Substitutions in a minibinder against a Chloroflexota response regulator receiver protein

The target is a response regulator receiver protein from Chloroflexota, possibly a single domain of it: MPINVLVVDDNRVFRNSFCELLNACYDHLQIIPAGDGSAALSLTRQISFDLIILDYELTTFSGGDIVRRLRARGAPLPPIIFISAHPDLPVIARLHMVSGYLQKPIDADTLHAVLDPFIKQPTMRSAGPILWRIRASERES

The starting design is a minibinder of 78 residues: NEEGKRRIEKFLDFYKEQFKLLLDDYFKREGDGDGGIYTMKHPDDPAKIEKFIQDLIIFIEQALLTLPKLIEKIKASQ

Co-folded model of the target and the binder:
């Protein structure tokens, strides 16, 4: 059964390369890319995603602005993972209460530690804004 | 091992295309085919040069992460 994953990043080269990395790491993903916040917001109205991987540093909206707009809809959200080169990404992820984060440049062990719970363990996708995914990665090291 | 060779060629073609897109973001291409040259769009702006180098590093690191995963899938399918 395919896992619907939204990948939002306005850097087309990074976005395309990251989707290729995900497809190399995981089977049965249906990855839908978005190049800006407006496209991401529109896609989330049309498709029920199982995971959202969201660049914090978008040009039009920040990833935080997208999270706030999604939460304002009042419907349950899938896990949201921030991705960014921003040096304060761990604090930003906690502030916005997202499910985890991936610091650019991405490290393979961190990728699996953060994403495996949401891709390989579907029952954990309903967990709200939980930073325990980040802590689980730390404890496994 | 023809399928493995085809998957590797597809990987290389994909990264060749992504590299061209990266160059297009920072350089303008003048001329056609193999005779074309790239000139930097903002040669006097150190911040743009630094951004290009940073994007290039990230691009290379993602390719280096992806290739071993692809090789593992190819070996697992044999």
């Amino acid at each position: 059964m395919p896992i619907n994953v939204l990948v939002v990043d306005d850097n087309r080269v990074f976005r395309n390369s990251f989707c290729e990395l995900l497809n190399a790491c995981y089977d049965h993903l249906q990855i839908i890319p978005a190049g800006d916040g407006s496209a991401a917001l529109s896609l989330t109205r049309q498709i029920s995603f199982d995971l959202i991987i969201l660049d914090y540093e978008l040009t039009t909206f920040s990833g935080g602005d997208i999270v706030r707009r999604l939460r304002a809809r009042g419907a349950p959200l899938p896990p949201i993972i921030f991705i960014s080169a921003h040096p304060d990404l761990p604090v930003i992820a906690r502030l916005h209460m997202v499910s985890g984060y991936l610091q650019k440049p991405i490290d393979a062990d961190t990728l699996h530690a953060v994403l495996d719970p949401f891709i390989k363990q579907p029952t954990m996708r309903s967990a709200g804004p939980i930073l325990w995914r980040i802590r689980a990665s730390e404890r496994e090291s | 091992n023809e399928e493995g060779k085809r998957r590797i060629e597809k990987f290389l073609d994909f990264y060749k295309e992504q590299f061209k897109l990266l160059l297009d973001d920072y350089f303008k291409r003048e001329g056609d085919g193999d005779g074309g040259i790239y000139t930097m769009k903002h040669p006097d702006d150190p911040a743009k040069i630094e951004k290009f180098i940073q994007d290039l590093i990230i691009f290379i690191e993602q390719a280096l992460l992806t290739l071993p995963k692809l090789i593992e899938k190819i070996k697992a399918s044999q």

The site is a largely helical surface of the target, running from Arg12 to Asp27, together with Pro105, Ala108 and His112. Helix 1 of the binder lies along target Arg12, Val13, Asn16, Ser17 and Glu20. Helix 2 covers a more hydrophobic strip that includes target Phe14, Leu21, Ala24, Pro105 and Ala108. Both chains have a Phe14 and a Leu21, so keep an eye on which is meant. Every structure and outcome here is computed, and no binding has been measured. Each mutant is made from the best design so far, called the reference, and compared with it.

1. With D25K, computed binding goes down, and the starting design remains the reference. Binder Asp25, on helix 1, forms a salt bridge with target Arg12. Lysine would put a positive charge beside that arginine, so repulsion is a reasonable explanation, although the mutant cannot be placed reliably on the target and its contacts are unknown.

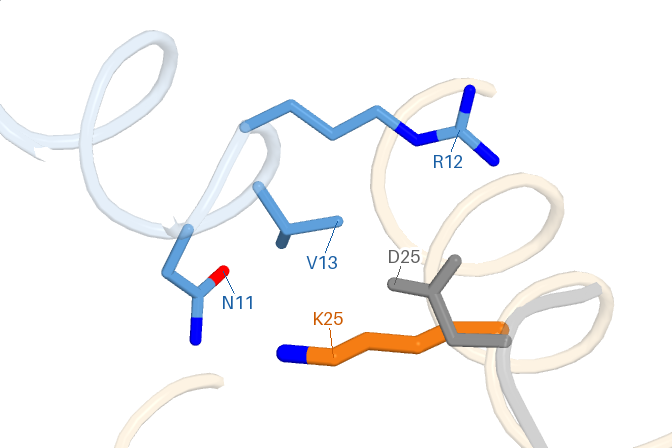
D25K laid onto the earlier design's pose, with the old side chain in gray, the new one in orange, and target Asn11, Arg12 and Val13 in blue. The close-ups each come from a single predicted structure, whose polar contacts are dashed; a bond that most other predictions lack is treated as absent in the text.

2. Q62L increases predicted affinity greatly and becomes the reference. Binder Gln62, on helix 2, rests against target Phe14 and Ser17. Leucine keeps both and reaches target Phe18, while binder Leu65 gains contact with target Ile106. The likely reason is that an aliphatic side chain suits this aromatic patch and avoids the cost of burying an amide without a hydrogen-bonding partner.

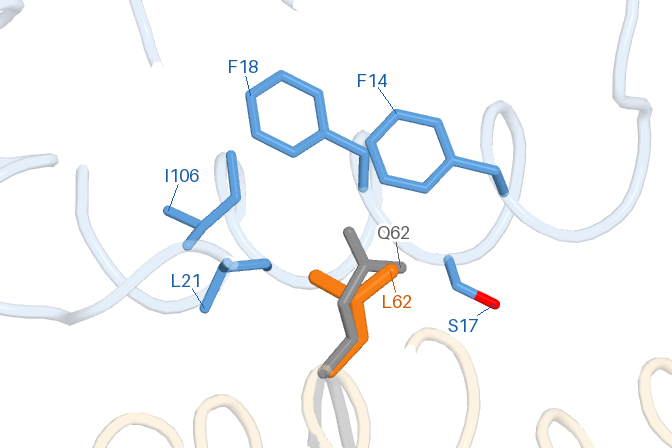
Q62L with target Phe14, Ser17, Phe18, Leu21 and Ile106.

3. E9Q leaves computed binding about where it was and is not kept. Neither glutamate nor glutamine at this helix 1 position makes a lasting contact with the target, so the charge probably matters little to the interface.

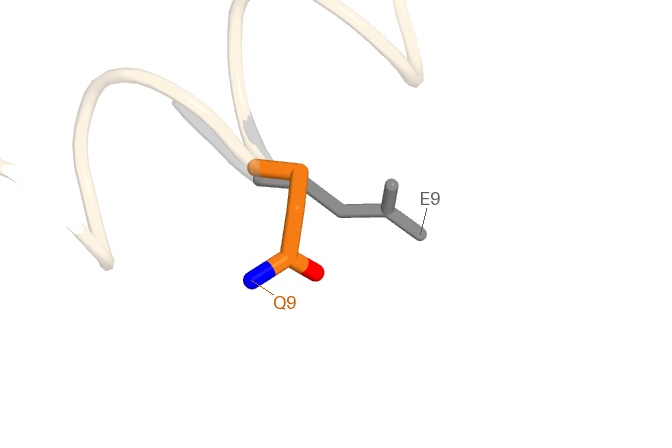
E9Q, with no target residue near enough to be drawn.

4. The predicted effect of D25Q is neutral, so the reference keeps its aspartate. Glutamine gives up the salt bridge and only grazes target Asn11, Arg12 and Val13, while binder Ile58 picks up target Pro105. Read alongside D25K, this suggests that the salt bridge is dispensable, but that a positive charge facing the arginine is costly.

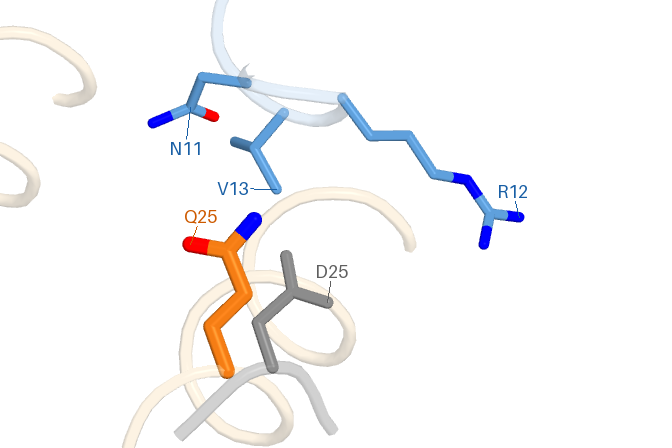
D25Q beside target Asn11, Arg12 and Val13.

5. L65Q raises computed binding and is carried forward. Binder Leu65, on helix 2, lies against target Leu21, Ile106, Asp107 and Ala108. Glutamine keeps all but Ile106 and adds a hydrogen bond to the backbone of target Ala108. Binder Leu62 now reaches target Leu21 and Ile106, and binder Ile58 meets target Pro105. An amide may pay its way here because it finds a partner, though the neighbouring packing could also contribute.

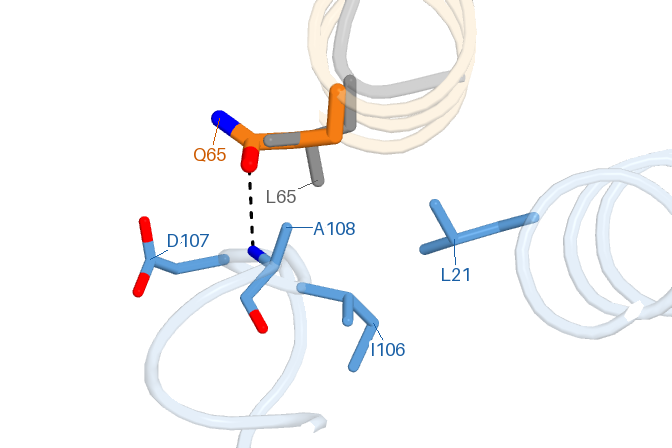
L65Q among target Leu21, Ile106, Asp107 and Ala108.

6. For F11H, predicted affinity is essentially unchanged, and the reference stands. Binder Phe11, on helix 1, has no stable contact with the target, whereas histidine leans on target Glu20 and hydrogen-bonds to it. Binder Thr66 also gains that glutamate, but binder Gln65 loses target Leu21. These changes may cancel, or the new bond may be worth little more than the bonds to water it replaces.

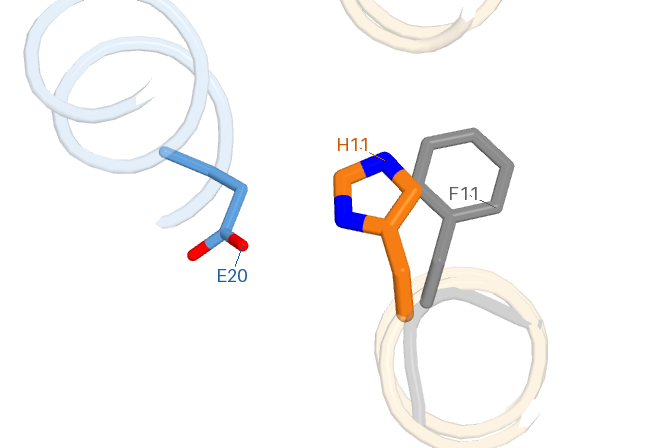
F11H next to target Glu20.

7. F14R/L62V/Q65Y/T66N has a strongly negative predicted effect and is dropped. In the reference, binder Phe14 covers target Asn16, Ser17 and Glu20, binder Leu62 sits on the aromatic patch, and binder Gln65 and Thr66 meet target Leu21. The mutant has no dependable docked arrangement. Shortening position 62, enlarging 65 and adding charge at 14 could each spoil the fit, but no single substitution can be blamed.

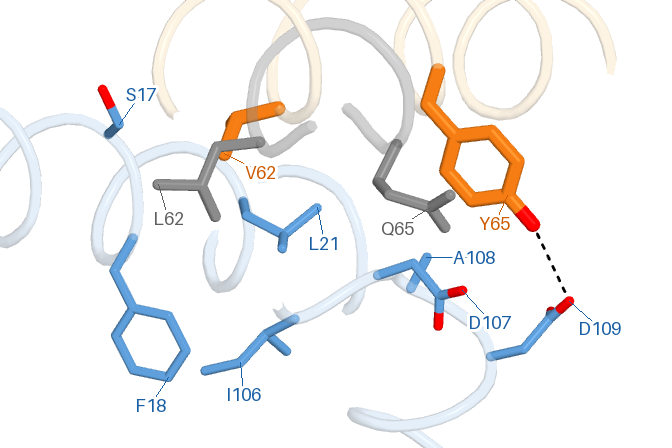
L62V and Q65Y with target Ser17, Phe18, Leu21 and Ile106 through Asp109.

8. E61N makes no appreciable difference to computed binding and is not adopted. Binder Glu61, on helix 2, touches target Pro105. The shorter, neutral asparagine holds that contact and hydrogen-bonds to the backbone of target Ile106 in the same loop, while binder Leu62 loses target Leu21. As with F11H, an added hydrogen bond comes with lost packing elsewhere, which may offset it.

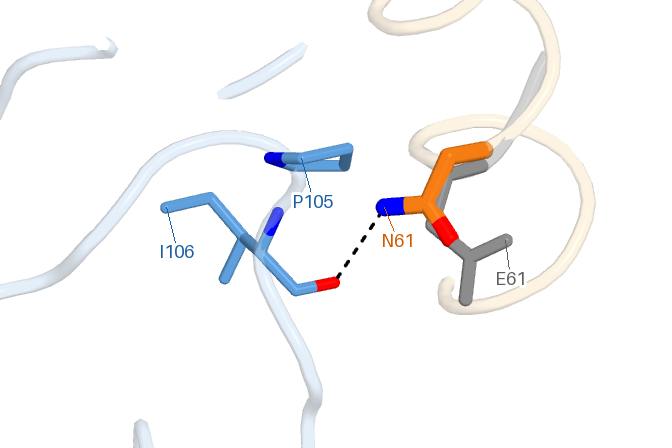
E61N beside target Pro105 and Ile106.

9. Predicted affinity decreases with F14W, and the reference is unchanged. Binder Phe14, on helix 1, lies across target Asn16, Ser17 and Glu20. Tryptophan keeps the asparagine and glutamate but loses the serine, and binder Gln18 stops packing against target Asn16. The larger ring probably cannot settle as closely against the target helix.

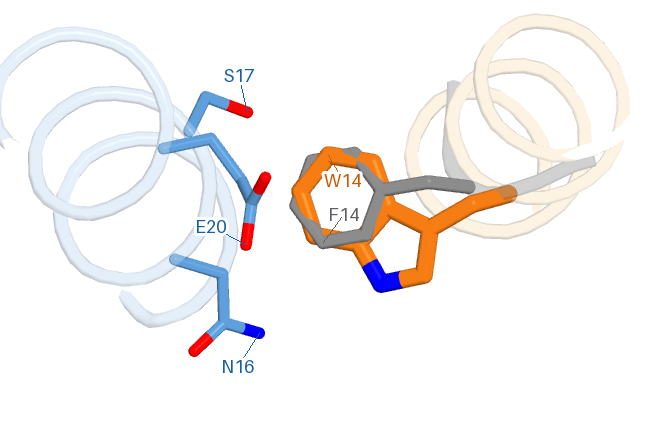
F14W with target Asn16, Ser17 and Glu20.

10. F14T lowers computed binding, so phenylalanine stays. Of the ring's partners, threonine reaches only target Glu20. Elsewhere, binder Tyr15, Asp55 and Lys69 gain target Glu20, Val13 and Ala108, respectively, while binder Ile58 loses target Lys104 and Pro105, and binder Glu61 also leaves the proline. A small, branched side chain apparently covers too little surface, and the rearrangement does not make up for it.

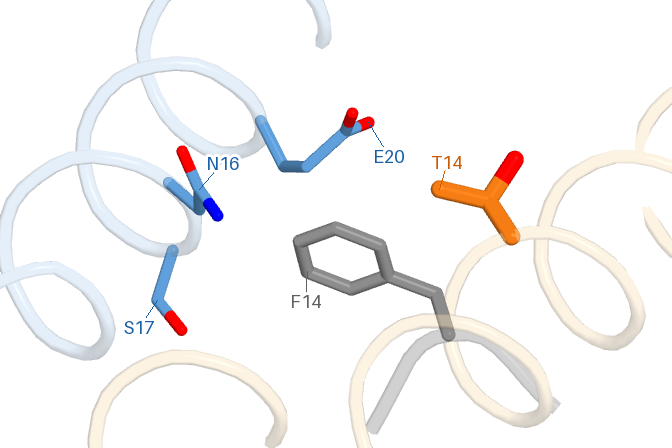
F14T with target Asn16, Ser17 and Glu20.

11. The predicted effect of F11H/Y15V/E61N/Q65L is positive, and this mutant becomes the reference. Binder His11 hydrogen-bonds to target Glu20, and binder Asn61 lies against target Pro105 and Ile106, bonding to the latter's backbone. Binder Val15 gives up the tyrosine's glancing contact with target Ser17 and Glu20. Binder Leu65 regains target Ile106 at the expense of target Asp107 and the backbone bond to Ala108.
Around these positions, binder Thr66 and Lys69 gain packing with target Glu20 and His112, respectively, while binder Ile58 loses target Pro105 and binder Leu62 loses target Leu21 and Ile106. F11H and E61N are each neutral alone, Y15V is untested alone, and Q65L reverses an earlier gain. The benefit therefore belongs to the set, whose members may depend on one another.

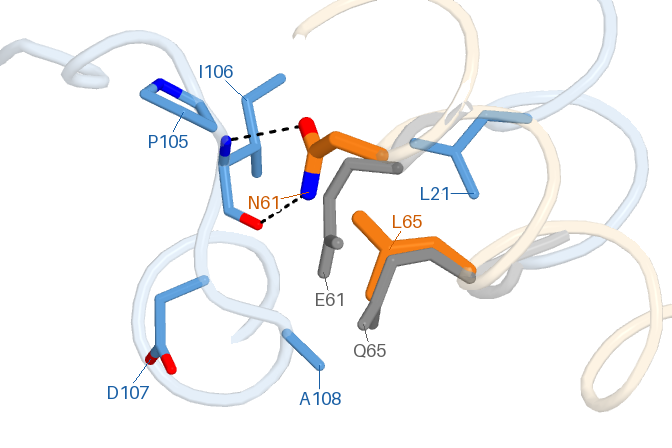
Q65L and E61N with target Leu21, Pro105, Ile106, Asp107 and Ala108.

12. With F59I, predicted affinity falls, and the substitution is discarded. Both side chains at this helix 2 position contact target Val13. However, binder Leu21, Leu22 and Ile58 lose target Arg12, Val13 and Lys104, respectively. Binder Asp55 and Ile58 gain target Val13, and binder Leu70 gains target Ala24. The phenyl ring may act as a spacer that lets both binder helices sit well, a role the smaller isoleucine would fill poorly.

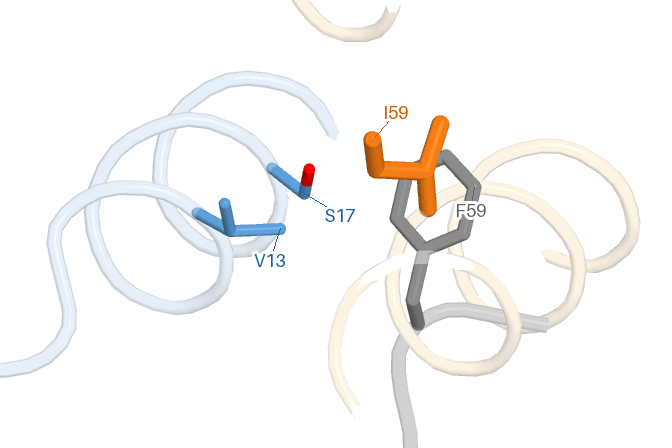
F59I near target Val13 and Ser17.

13. Computed binding holds steady with L70M, which is not carried forward. Binder Leu70, on helix 2, only brushes target Ala24, and methionine makes similarly faint contact with target Glu20 and Ala24. Exchanging hydrophobic side chains at this rim position seems to bury little extra surface.

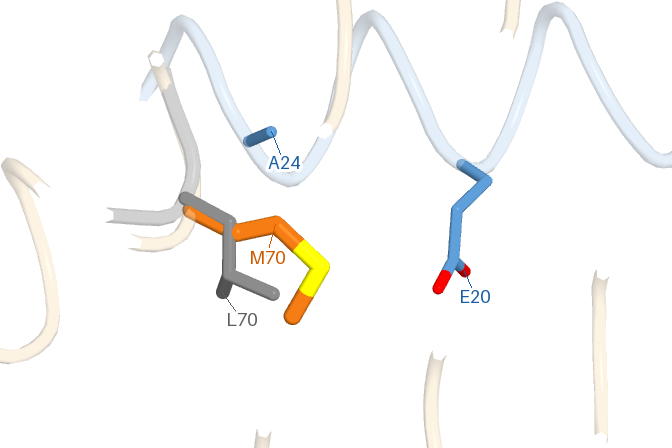
L70M near target Glu20 and Ala24.

14. Q54V is neutral in its predicted effect, leaving the reference as it is. Binder Gln54, on helix 2, just reaches target Ala85 in a loop, and valine has no persistent partner. So marginal a contact is presumably cheap to lose.

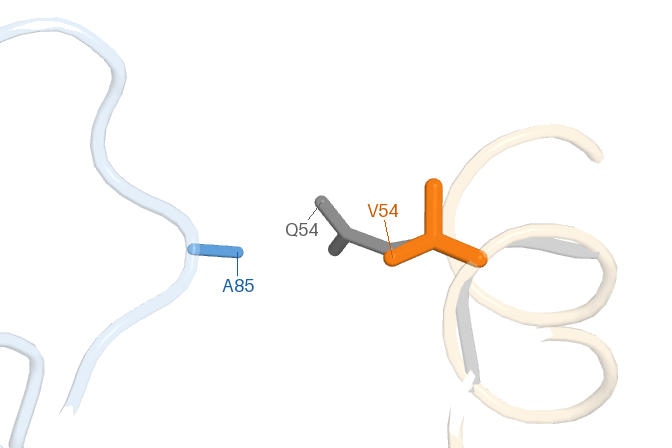
Q54V with target Ala85.

15. F14Y decreases predicted affinity and is set aside. The binder's tyrosine hydrogen-bonds to the backbone of target Asn16 and stays against Glu20, but the packing on target Asn16 and Ser17 is gone. Accommodating the hydroxyl may displace the ring. Tryptophan, threonine and tyrosine all lose target Ser17, which points to the close fit of phenylalanine as the thing that matters.

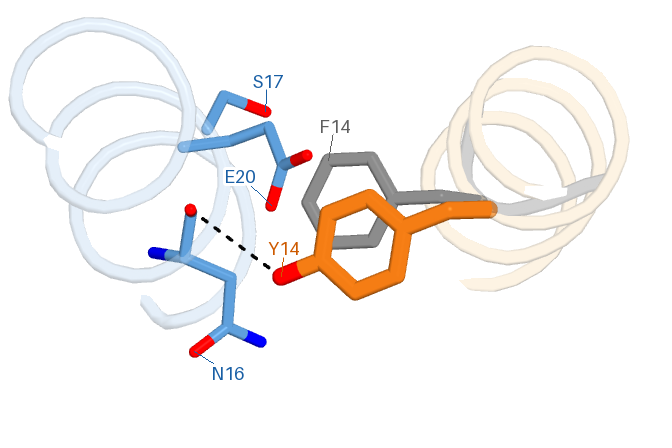
F14Y with target Asn16, Ser17 and Glu20.

16. With D24Y/L62Y/L65V/K73H, computed binding goes down sharply, and none of the substitutions is kept. In the reference, binder Asp24 hardly reaches target Arg12, while binder Leu62 and Leu65 cover the hydrophobic strip. Binder Lys73 forms a salt bridge with target Asp27 and hydrogen-bonds to the backbone of target Asn23 and Tyr26. The mutant's placement is too uncertain to assign contacts. Crowding at 62, lost packing at 65 and shorter reach at 73 are all plausible, but their effects cannot be separated.

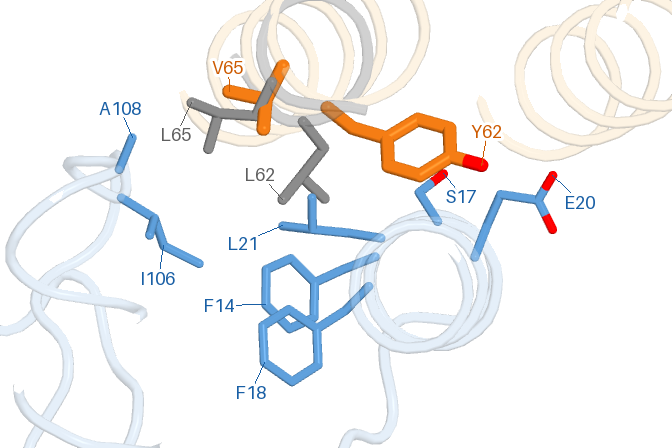
L62Y and L65V laid onto the earlier design's pose, with target Phe14, Ser17, Phe18, Glu20, Leu21, Ile106 and Ala108.

17. L22A has a negative predicted effect, so leucine is retained. Binder Leu22, on helix 1, rests on target Val13, and alanine still does, so the contacts alone do not explain the loss. A methyl group probably buries less of the valine, or gives less support to the binder's own helix packing.

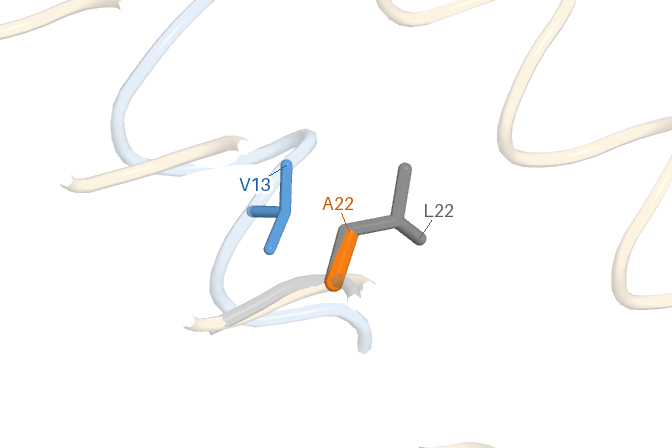
L22A against target Val13.

The best design overall is mutant 11, which differs from the start by F11H/Y15V/E61N/Q62L and has far higher predicted affinity, with a confidently modelled interface: NEEGKRRIEKHLDFVKEQFKLLLDDYFKREGDGDGGIYTMKHPDDPAKIEKFIQDLIIFINLALLTLPKLIEKIKASQ

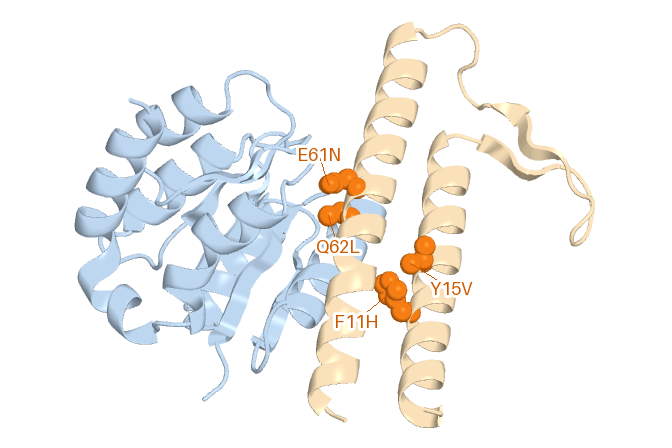
The whole final complex, with the target in pale blue, the binder in pale orange, and the side chains that differ from the start as orange spheres.

The predictions favor a binder whose helix 2 puts leucine at position 62 against target Phe14, Ser17 and Phe18, the largest gain traceable to a single substitution. They also favor phenylalanine at binder position 14, lying across target Asn16, Ser17 and Glu20, and the full hydrophobic bulk of binder Leu22 and Phe59 around target Val13. Binder position 65 can take either a glutamine that bonds to the backbone of target Ala108 or, in the company of binder His11, Val15 and Asn61, a leucine against target Leu21, Ile106 and Ala108.

Polar contacts surround this core, with binder His11, Asp25 and Asn61 meeting target Glu20, Arg12 and the Ile106 backbone, though adding or removing any of these bonds alone changes computed binding little. Binder Gln18, Asp55, Lys69 and Lys73 pair with target Asn16, Asn11, His112 and Asp27, but their individual worth is untested. Binder positions 9, 54 and 70 tolerate the substitutions tried. The predictions argue against a positive charge facing target Arg12, a larger, smaller or hydroxylated replacement for binder Phe14, smaller side chains at 22 or 59, and sweeping changes that put valine or tyrosine at both 62 and 65.